The target is the host cell attachment protein from Alphaproteobacteria.

Target sequence: MILNNDTLVAITDGENLRLFQSKGHQPHIDLVEIEDPILEIAHAGSGGRHRSSTANPDESRLREDDFAGSVAAYLNEKAHQKDCAHILVIADPRTLGELRRHYQPPLNAKLVGEIAKDFIKHSMMSIKSAIQTA

Starting minibinder: GPPTEADLAAYDALLGQFEAEYARVKAEGRNPDLARLYRLHVHLLKRYKRKSRRNARRLRKVQRVFRARLPRLRRQ

Predicted starting complex, target first:
């Protein structure tokens, strides 16, 4: 995958978020980690009922979906800003599916790609390699 | 610089308030959506505390933002 300079790279797994800004041009792309933002919290229930009705409610899954909603809200907000032209999202398939439910048209227009893998605990070298080979 | 003991104590007091609200709403069992909102706030406050270990200004900013949310959540 070829990244433009100043691409916002968001990596999440439904519990954590890592943000980077790309610097330079292929083949010499570097990633600079961005300070973690203070996330706004999406209101629960805005997308209807998605909770399990089993005898053992999965509060962990619901919390992960709520966290993904807050990350998506942040990305939607970034997409409205003129100084953010390109966004790459990296998340495990389940989290990516939940994020996609919240994408607004400005974010879709700036989304340069998605990588459906959990890289939250990976080194920066591994993340850069995955982007380059994607 | 790093947070002082007073900074951490004030932050932990706020975290305790969110934890208490979570426990209350969960025990009442009448508003599961609100319980989830409190749980997410607790999760984020714990996460931001870890990430602000060396940055008192950041810790105080998080505290101000989350403190402002608490009255609105309580009115739910």
């Amino acid at each position: 995958m070829i990244l433009n300079n100043d691409t916002l790279v968001a990596i999440t797994d439904g519990e954590n978020l890592r943000l980077f800004q790309s610097k330079g041009h292929q083949p010499h792309i570097d990633l600079v980690e961005i300070e973690d933002p203070i996330l706004e919290i999406a209101h629960a229930g805005s997308g209807g009922r998605h909770r399990s009705s089993t005898a053992n409610p999965d509060e962990s899954r619901l919390r992960e979906d709520d966290f993904a909603g807050s990350v998506a809200a942040y990305l939607n907000e970034k997409a409205h800003q003129k100084d953010c032209a390109h966004i790459l999202v990296i998340a495990d398939p389940r989290t990516l599916g939940e994020l996609r439910r919240h994408y607004q048209p400005p974010l879709n227009a700036k989304l340069v790609g998605e990588i459906a893998k959990d890289f939250i605990k990976h080194s920066m070298m591994s993340i850069k390699s995955a982007i380059q080979t994607a | 610089g790093p947070p002082t003991e007073a900074d951490l104590a004030a932050y932990d007091a706020l975290l305790g308030q969110f934890e208490a609200e979570y426990a209350r709403v969960k025990a009442e069992g009448r508003n599961p959506d609100l319980a989830r909102l409190y749980r997410l706030h607790v999760h984020l406050l714990k996460r931001y505390k870890r990430k602000s270990r060396r940055n008192a200004r950041r810790l105080r900013k998080v505290q101000r933002v989350f403190r402002a949310r608490l009255p609105r959540l309580r009115r739910q």

All structures here are predicted, and every effect on binding is computed from them rather than measured.

## Mutant 1: Y48W

Binder Y48, on helix 2, hydrogen-bonds to the backbone of target P37 and L39 and rests against I38. Replacing it with tryptophan is expected to reduce affinity sharply, so the starting design remains the parent sequence. W48 lies against target D36, P37 and I38 but makes neither hydrogen bond. A larger ring probably cannot compensate for the missing hydroxyl.

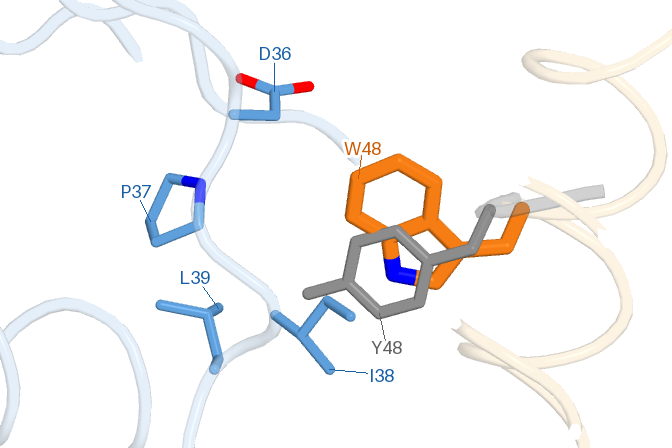
Y48W beside target D36, P37, I38 and L39, with the old side chain in gray, the new one in orange and target residues in blue. In every panel, a dashed line is a polar contact in that particular model; the text follows the consensus of the predictions, so the two can differ.

## Mutant 2: R58E and K61R

On binder helix 3, R58 forms a salt bridge with target E35 and a hydrogen bond to the D36 backbone, while K61 touches target I38. Together the substitutions are predicted to reduce affinity, and both are dropped. R61 still meets I38, but E58 loses both interactions and sits near the like charge of E35. Position 58 is the likelier cause, though the pair does not isolate it.

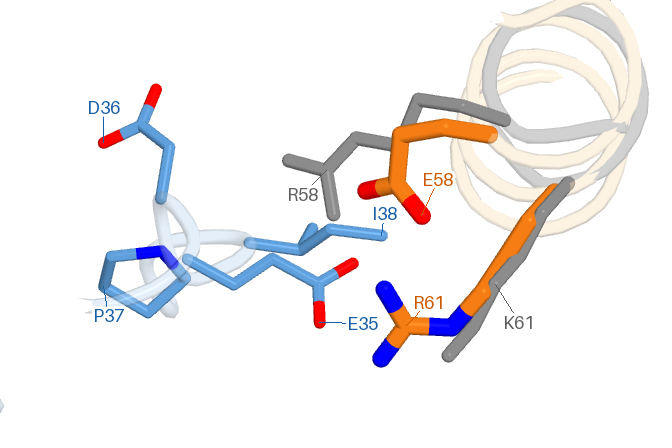
R58E and K61R with target E35, D36, P37 and I38.

## Mutant 3: R58K

Lysine now replaces the binder arginine that engages target E35 and D36. Expected affinity is essentially unchanged, and the parent sequence keeps R58. K58 retains the hydrogen bond to the D36 backbone without the E35 salt bridge, suggesting that the bridge is the more dispensable contact.

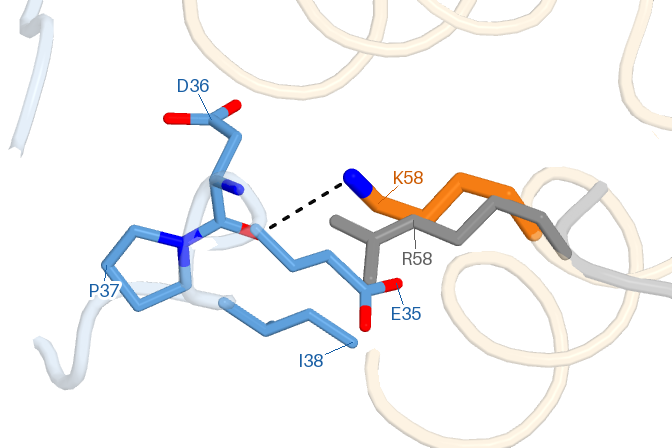
R58K alongside target E35, D36, P37 and I38.

## Mutant 4: R58V

The same binder arginine, bonded to target E35 and D36, becomes a short, nonpolar valine. A reduction in affinity is expected, and R58 stays. V58 has no stable contact with the target, and binder contacts from D33 to target A44 and from L44 to target I41 also disappear. The three substitutions at 58 point to a need for a long, positive hydrogen-bond donor.

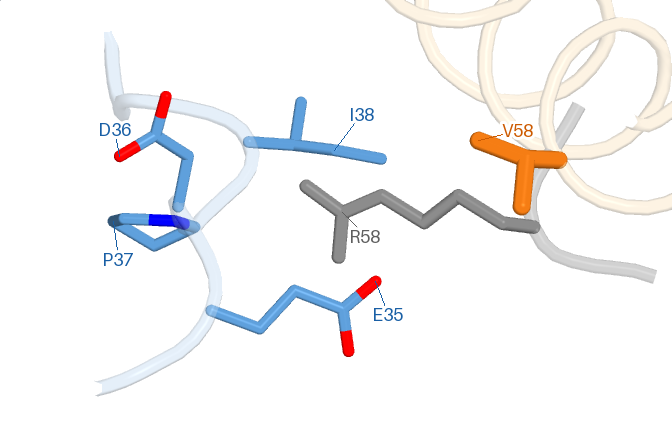
R58V near target E35, D36, P37 and I38.

## Mutant 5: Y48H and F66Y

Binder Y48 bonds to the backbone of target P37 and L39, whereas F66, on helix 3, only grazes target I38. This mutant is expected to reduce affinity and is set aside. Y66 remains marginal, and H48 merely brushes target D36, P37 and I38. Histidine is probably too short to reproduce the tyrosine's bonds, although F66Y may contribute to the result.

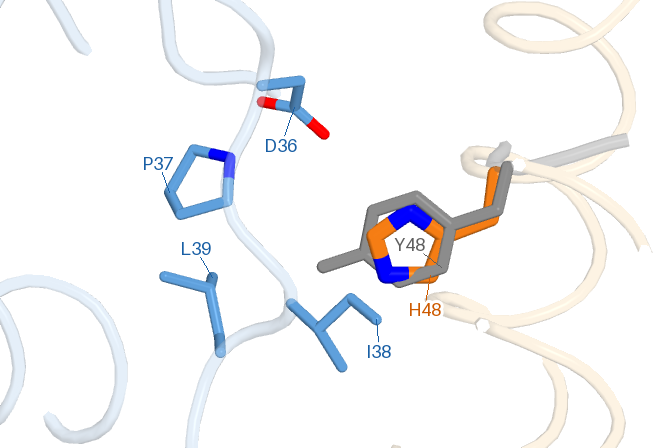
Y48H with target D36, P37, I38 and L39.

## Mutant 6: H43K and R47Y

On binder helix 2, H43 hydrogen-bonds to the backbone of target E15, and R47 bonds to the target's L17 backbone and pairs with its D36. The prediction is a large reduction in affinity, so neither substitution is kept. The mutant cannot be placed reliably on the target, which leaves no new contacts to interpret and no way to divide the blame.

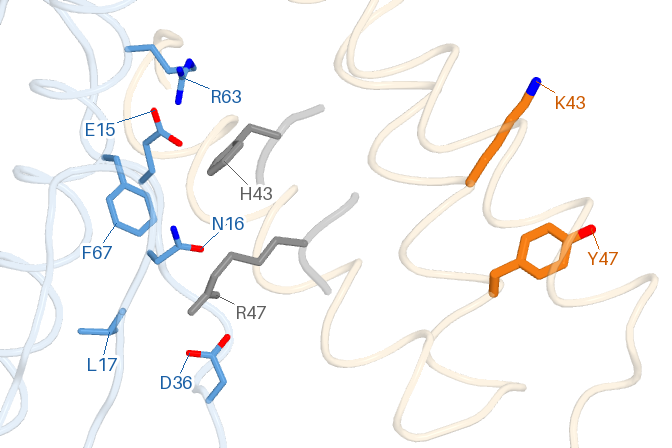
H43K and R47Y laid onto the parent's pose, with target E15, N16, L17, D36, R63 and F67.

## Mutant 7: L37K

Binder L37, on helix 2, lightly touches the target loop from I41 to A44. Lysine here is expected to enhance affinity, and this mutant becomes the parent sequence. K37 only skims target I41. Elsewhere, binder R36 trades its salt bridge with target D66 for packing, and binder L44 loses touch with I41. These contacts do not explain the gain, though a polar residue may better suit the rim of the interface.

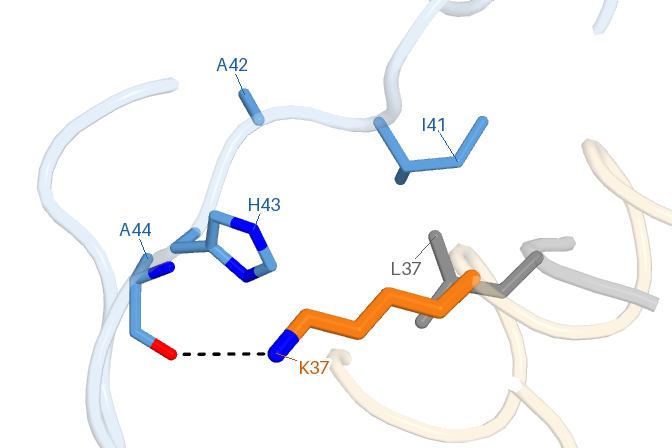
L37K beside target I41, A42, H43 and A44.

## Mutant 8: R69D

In the new parent sequence, R69 on helix 3 donates a hydrogen bond to the backbone of target L39. Reversing its charge is predicted to reduce affinity, so arginine is retained. D69 makes only faint contact with target I41. Aspartate is short and cannot donate that bond, which plausibly accounts for the loss.

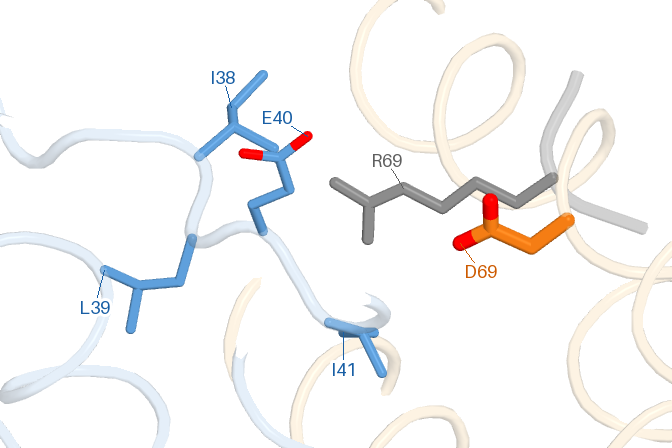
R69D with target I38, L39, E40 and I41.

## Mutant 9: Y22D and R69F

Binder Y22, on helix 1, just reaches target E59, while R69 holds the backbone of target L39. Expected affinity falls steeply with this pair, and it is discarded. Neither new side chain keeps a steady contact, and the salt bridge to target D66 passes from binder R39 to R36. The missing backbone bond is a likely contributor, but the two effects cannot be separated.

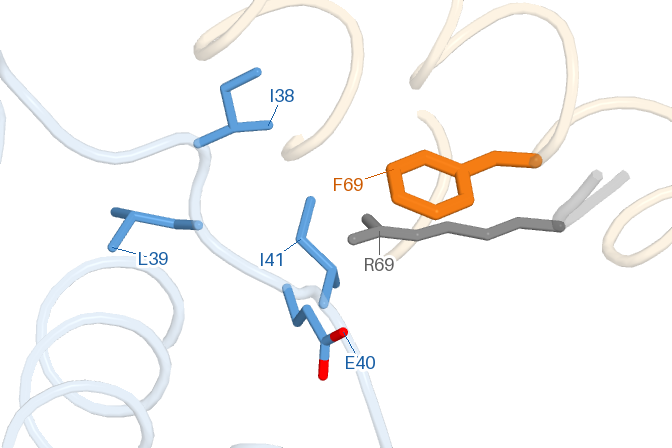
R69F near target I38, L39, E40 and I41.

## Mutant 10: H41K

Binder H41, on helix 2, sits against target I41. Lysine in its place is expected to reduce affinity greatly, and the parent sequence stands. K41 still touches I41, and the only contact lost is between binder Y48 and target P37, which hardly explains so large an effect. A charge may be poorly tolerated against the nonpolar isoleucine.

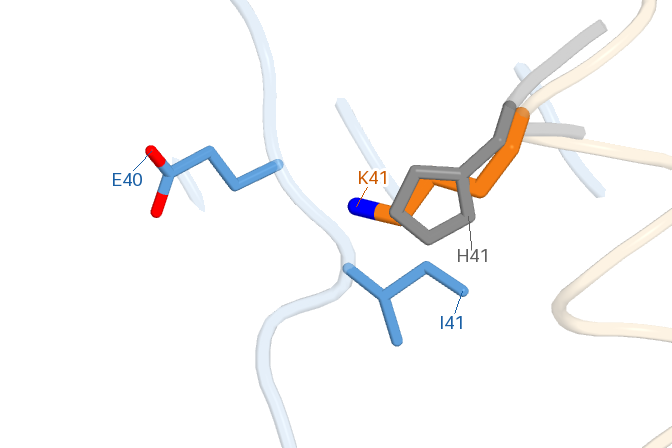
H41K next to target E40 and I41.

## Mutant 11: R69Y

Tyrosine replaces binder R69, the hydrogen-bond partner of the target L39 backbone. This single substitution is predicted to reduce affinity severely and is not adopted. Y69 leans on target E40 without making the bond, and binder K51 loses contact with target D36. The lost bond again seems important, and since tyrosine fares worse than aspartate, ring bulk may add to the cost.

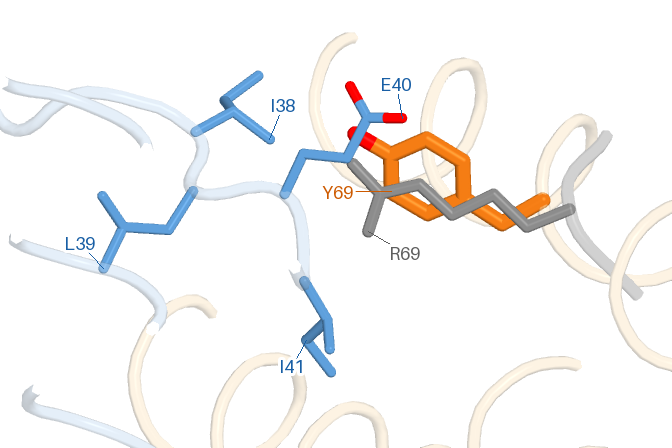
R69Y alongside target I38, L39, E40 and I41.

## Mutant 12: V62I

Binder V62 is one of the helix 3 residues that cover target I38. Enlarging it to isoleucine leaves expected affinity about where it was, so valine stays. I62 makes the same contact, suggesting that the site accommodates an extra carbon but gains nothing from it.

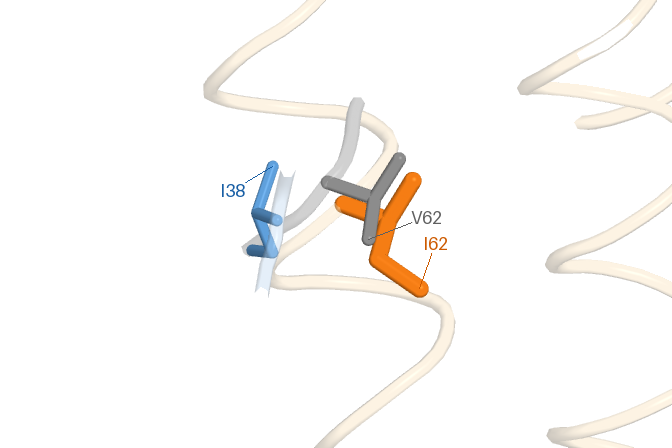
V62I with target I38.

## Mutant 13: D33A and R67A

Binder D33, on helix 2, grazes target A44, and R67, on helix 3, has no lasting contact with the target. The two alanines are expected to enhance affinity, and both enter the parent sequence. Neither engages the target, although binder H43 regains a hydrogen bond to the backbone of target E15. Direct contacts offer no explanation. Removing a negative charge near an acidic surface might help, but neither substitution can be credited alone.

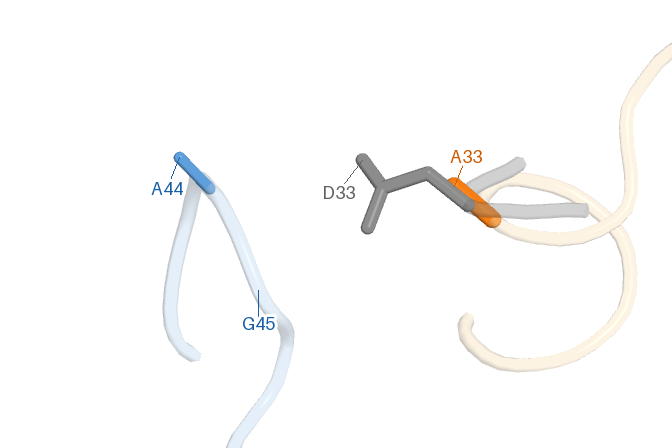
D33A near target A44 and G45.

## Mutant 14: L40R and R47Y

On binder helix 2, L40 nestles among target I41, D66 and F67. Binder R47 bonds to the target's L17 backbone, pairs with D36 and touches F67. Reduced affinity is predicted, and the mutant goes no further.

The new contacts nevertheless look plentiful. R40 forms a salt bridge with target D66 and a hydrogen bond to S46, while Y47 keeps the L17 bond and hydrogen-bonds to D36. They may fail to repay the cost of putting a charge in a partly nonpolar site, or of losing the leucine's contact with F67 and the arginine's salt bridge.

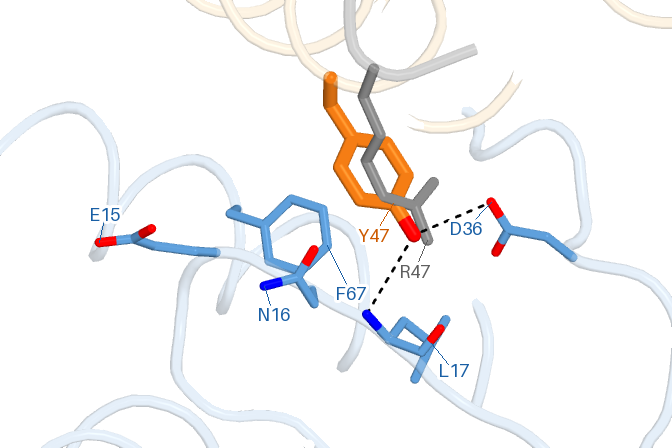
R47Y with target E15, N16, L17, D36 and F67.

## Mutant 15: D12N and R54G

Neither binder D12, on helix 1, nor R54, in the loop before helix 3, makes a stable contact with the target. No appreciable change in affinity is expected, and the substitutions are not carried forward. N12 and G54 also stay clear of the target, which fits the neutral result, though binder R47 loses its contact with target F67.

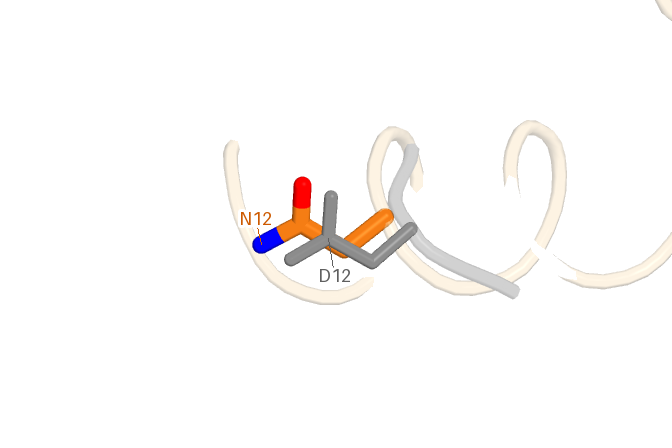
D12N, with no target residue close enough to be drawn.

## Mutant 16: Y22E and R69L

Binder Y22 lightly touches target E59, and R69 now pairs with target E40 as well as bonding to the L39 backbone. The mutant is expected to reduce affinity by a wide margin and is rejected. E22 finds no steady partner, and L69 only brushes target A42. Every replacement of R69 loses the backbone bond, making that a likely shared cause, though an acid near target E59 could also hurt.

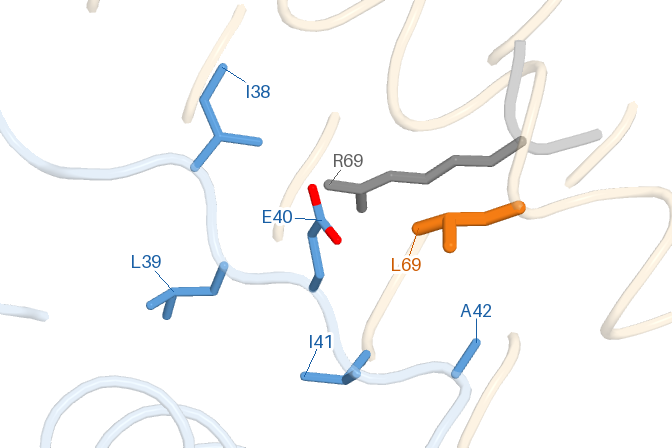
R69L beside target I38, L39, E40, I41 and A42.

## Mutant 17: K26E and R50M

Binder K26, on helix 1, forms a salt bridge with target E59, and R50, on helix 2, skims target N16. Predicted affinity holds roughly level, so the parent sequence is unchanged. M50 has no stable contact, and E26 lies near the like charge of E59. The salt bridge probably contributes little, unless R50M offsets its loss.

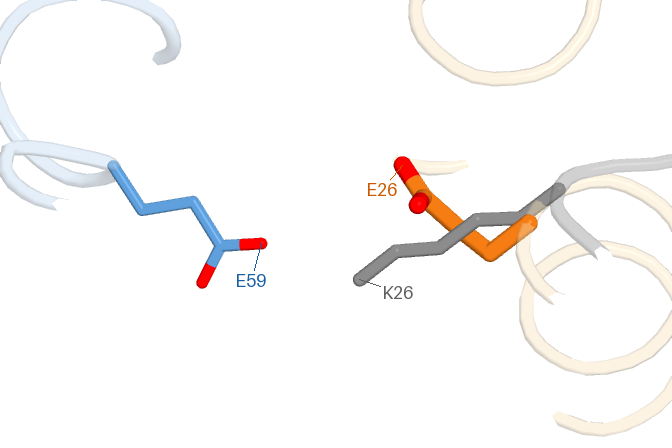
K26E with target E59.

## Mutant 18: R39M and H43F

On binder helix 2, R39 forms salt bridges with target E59 and D66. Binder H43 lies against target E15, R63 and F67 and bonds to the E15 backbone. The pair is expected to enhance affinity, and both substitutions are kept.

M39 now rests along target E59 and R63, and F43 keeps the histidine's neighbors without its hydrogen bond. Binder R36 also gains contact with target L62, and binder K37 bonds to target H43. Nonpolar packing against F67 and the carbon stems of charged side chains may be worth more here than the polar bonds given up, though each substitution's share is unknown.

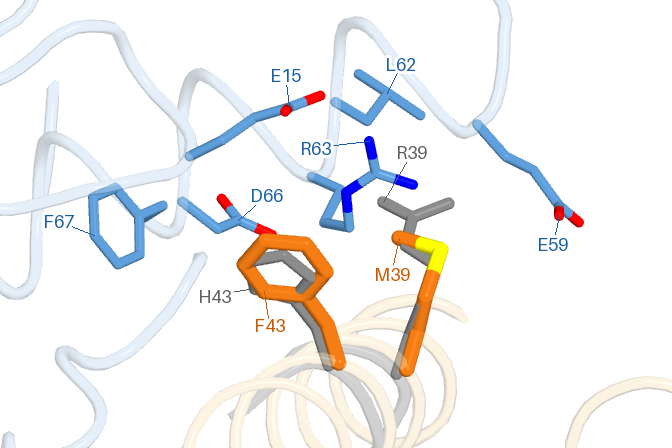
R39M and H43F with target E15, E59, L62, R63, D66 and F67.

## Final design

Mutant 18 is the best design overall, carrying D33A, L37K, R39M, H43F and R67A. Its interface is modelled with confidence, and its expected affinity is far higher than that of the starting design.

Final sequence: GPPTEADLAAYDALLGQFEAEYARVKAEGRNPALARKYMLHVFLLKRYKRKSRRNARRLRKVQRVFAARLPRLRRQ

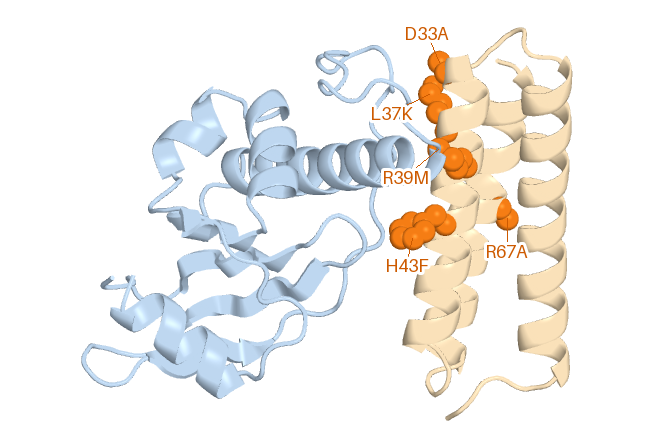
The whole final complex, with the target in pale blue, the binder in pale orange and side chains that differ from the start as orange spheres.

## What this target wants from a binder

The predictions favor side chains that hydrogen-bond to the backbone of the target loop from D36 to L39. On the binder, that means tyrosine at 48, arginine at 69, and arginine or lysine at 58. Binder R47 adds a bond to the target's L17 backbone and a salt bridge to D36, although it is never changed alone.

They also favor packing over the target's I38, I41 and F67. Binder K61, V65 and either valine or isoleucine at 62 cover I38, while binder L40, H41 and L44 meet I41 or F67. Methionine at binder position 39 and phenylalanine at 43, taken together, suit the target helix from E59 to F67. At the binder's margins, lysine at 37 and the pair of alanines at 33 and 67 are preferred, for less evident reasons.

The predictions argue against other rings in place of binder Y48, acidic or hydrophobic residues at 58 and 69, lysine at 41, and R47Y combined with either L40R or H43K. Salt bridges alone are a poor guide, since several are lost at no net cost in predicted affinity, whereas every mutant that gives up a backbone bond from 48, 58 or 69 is expected to bind more weakly.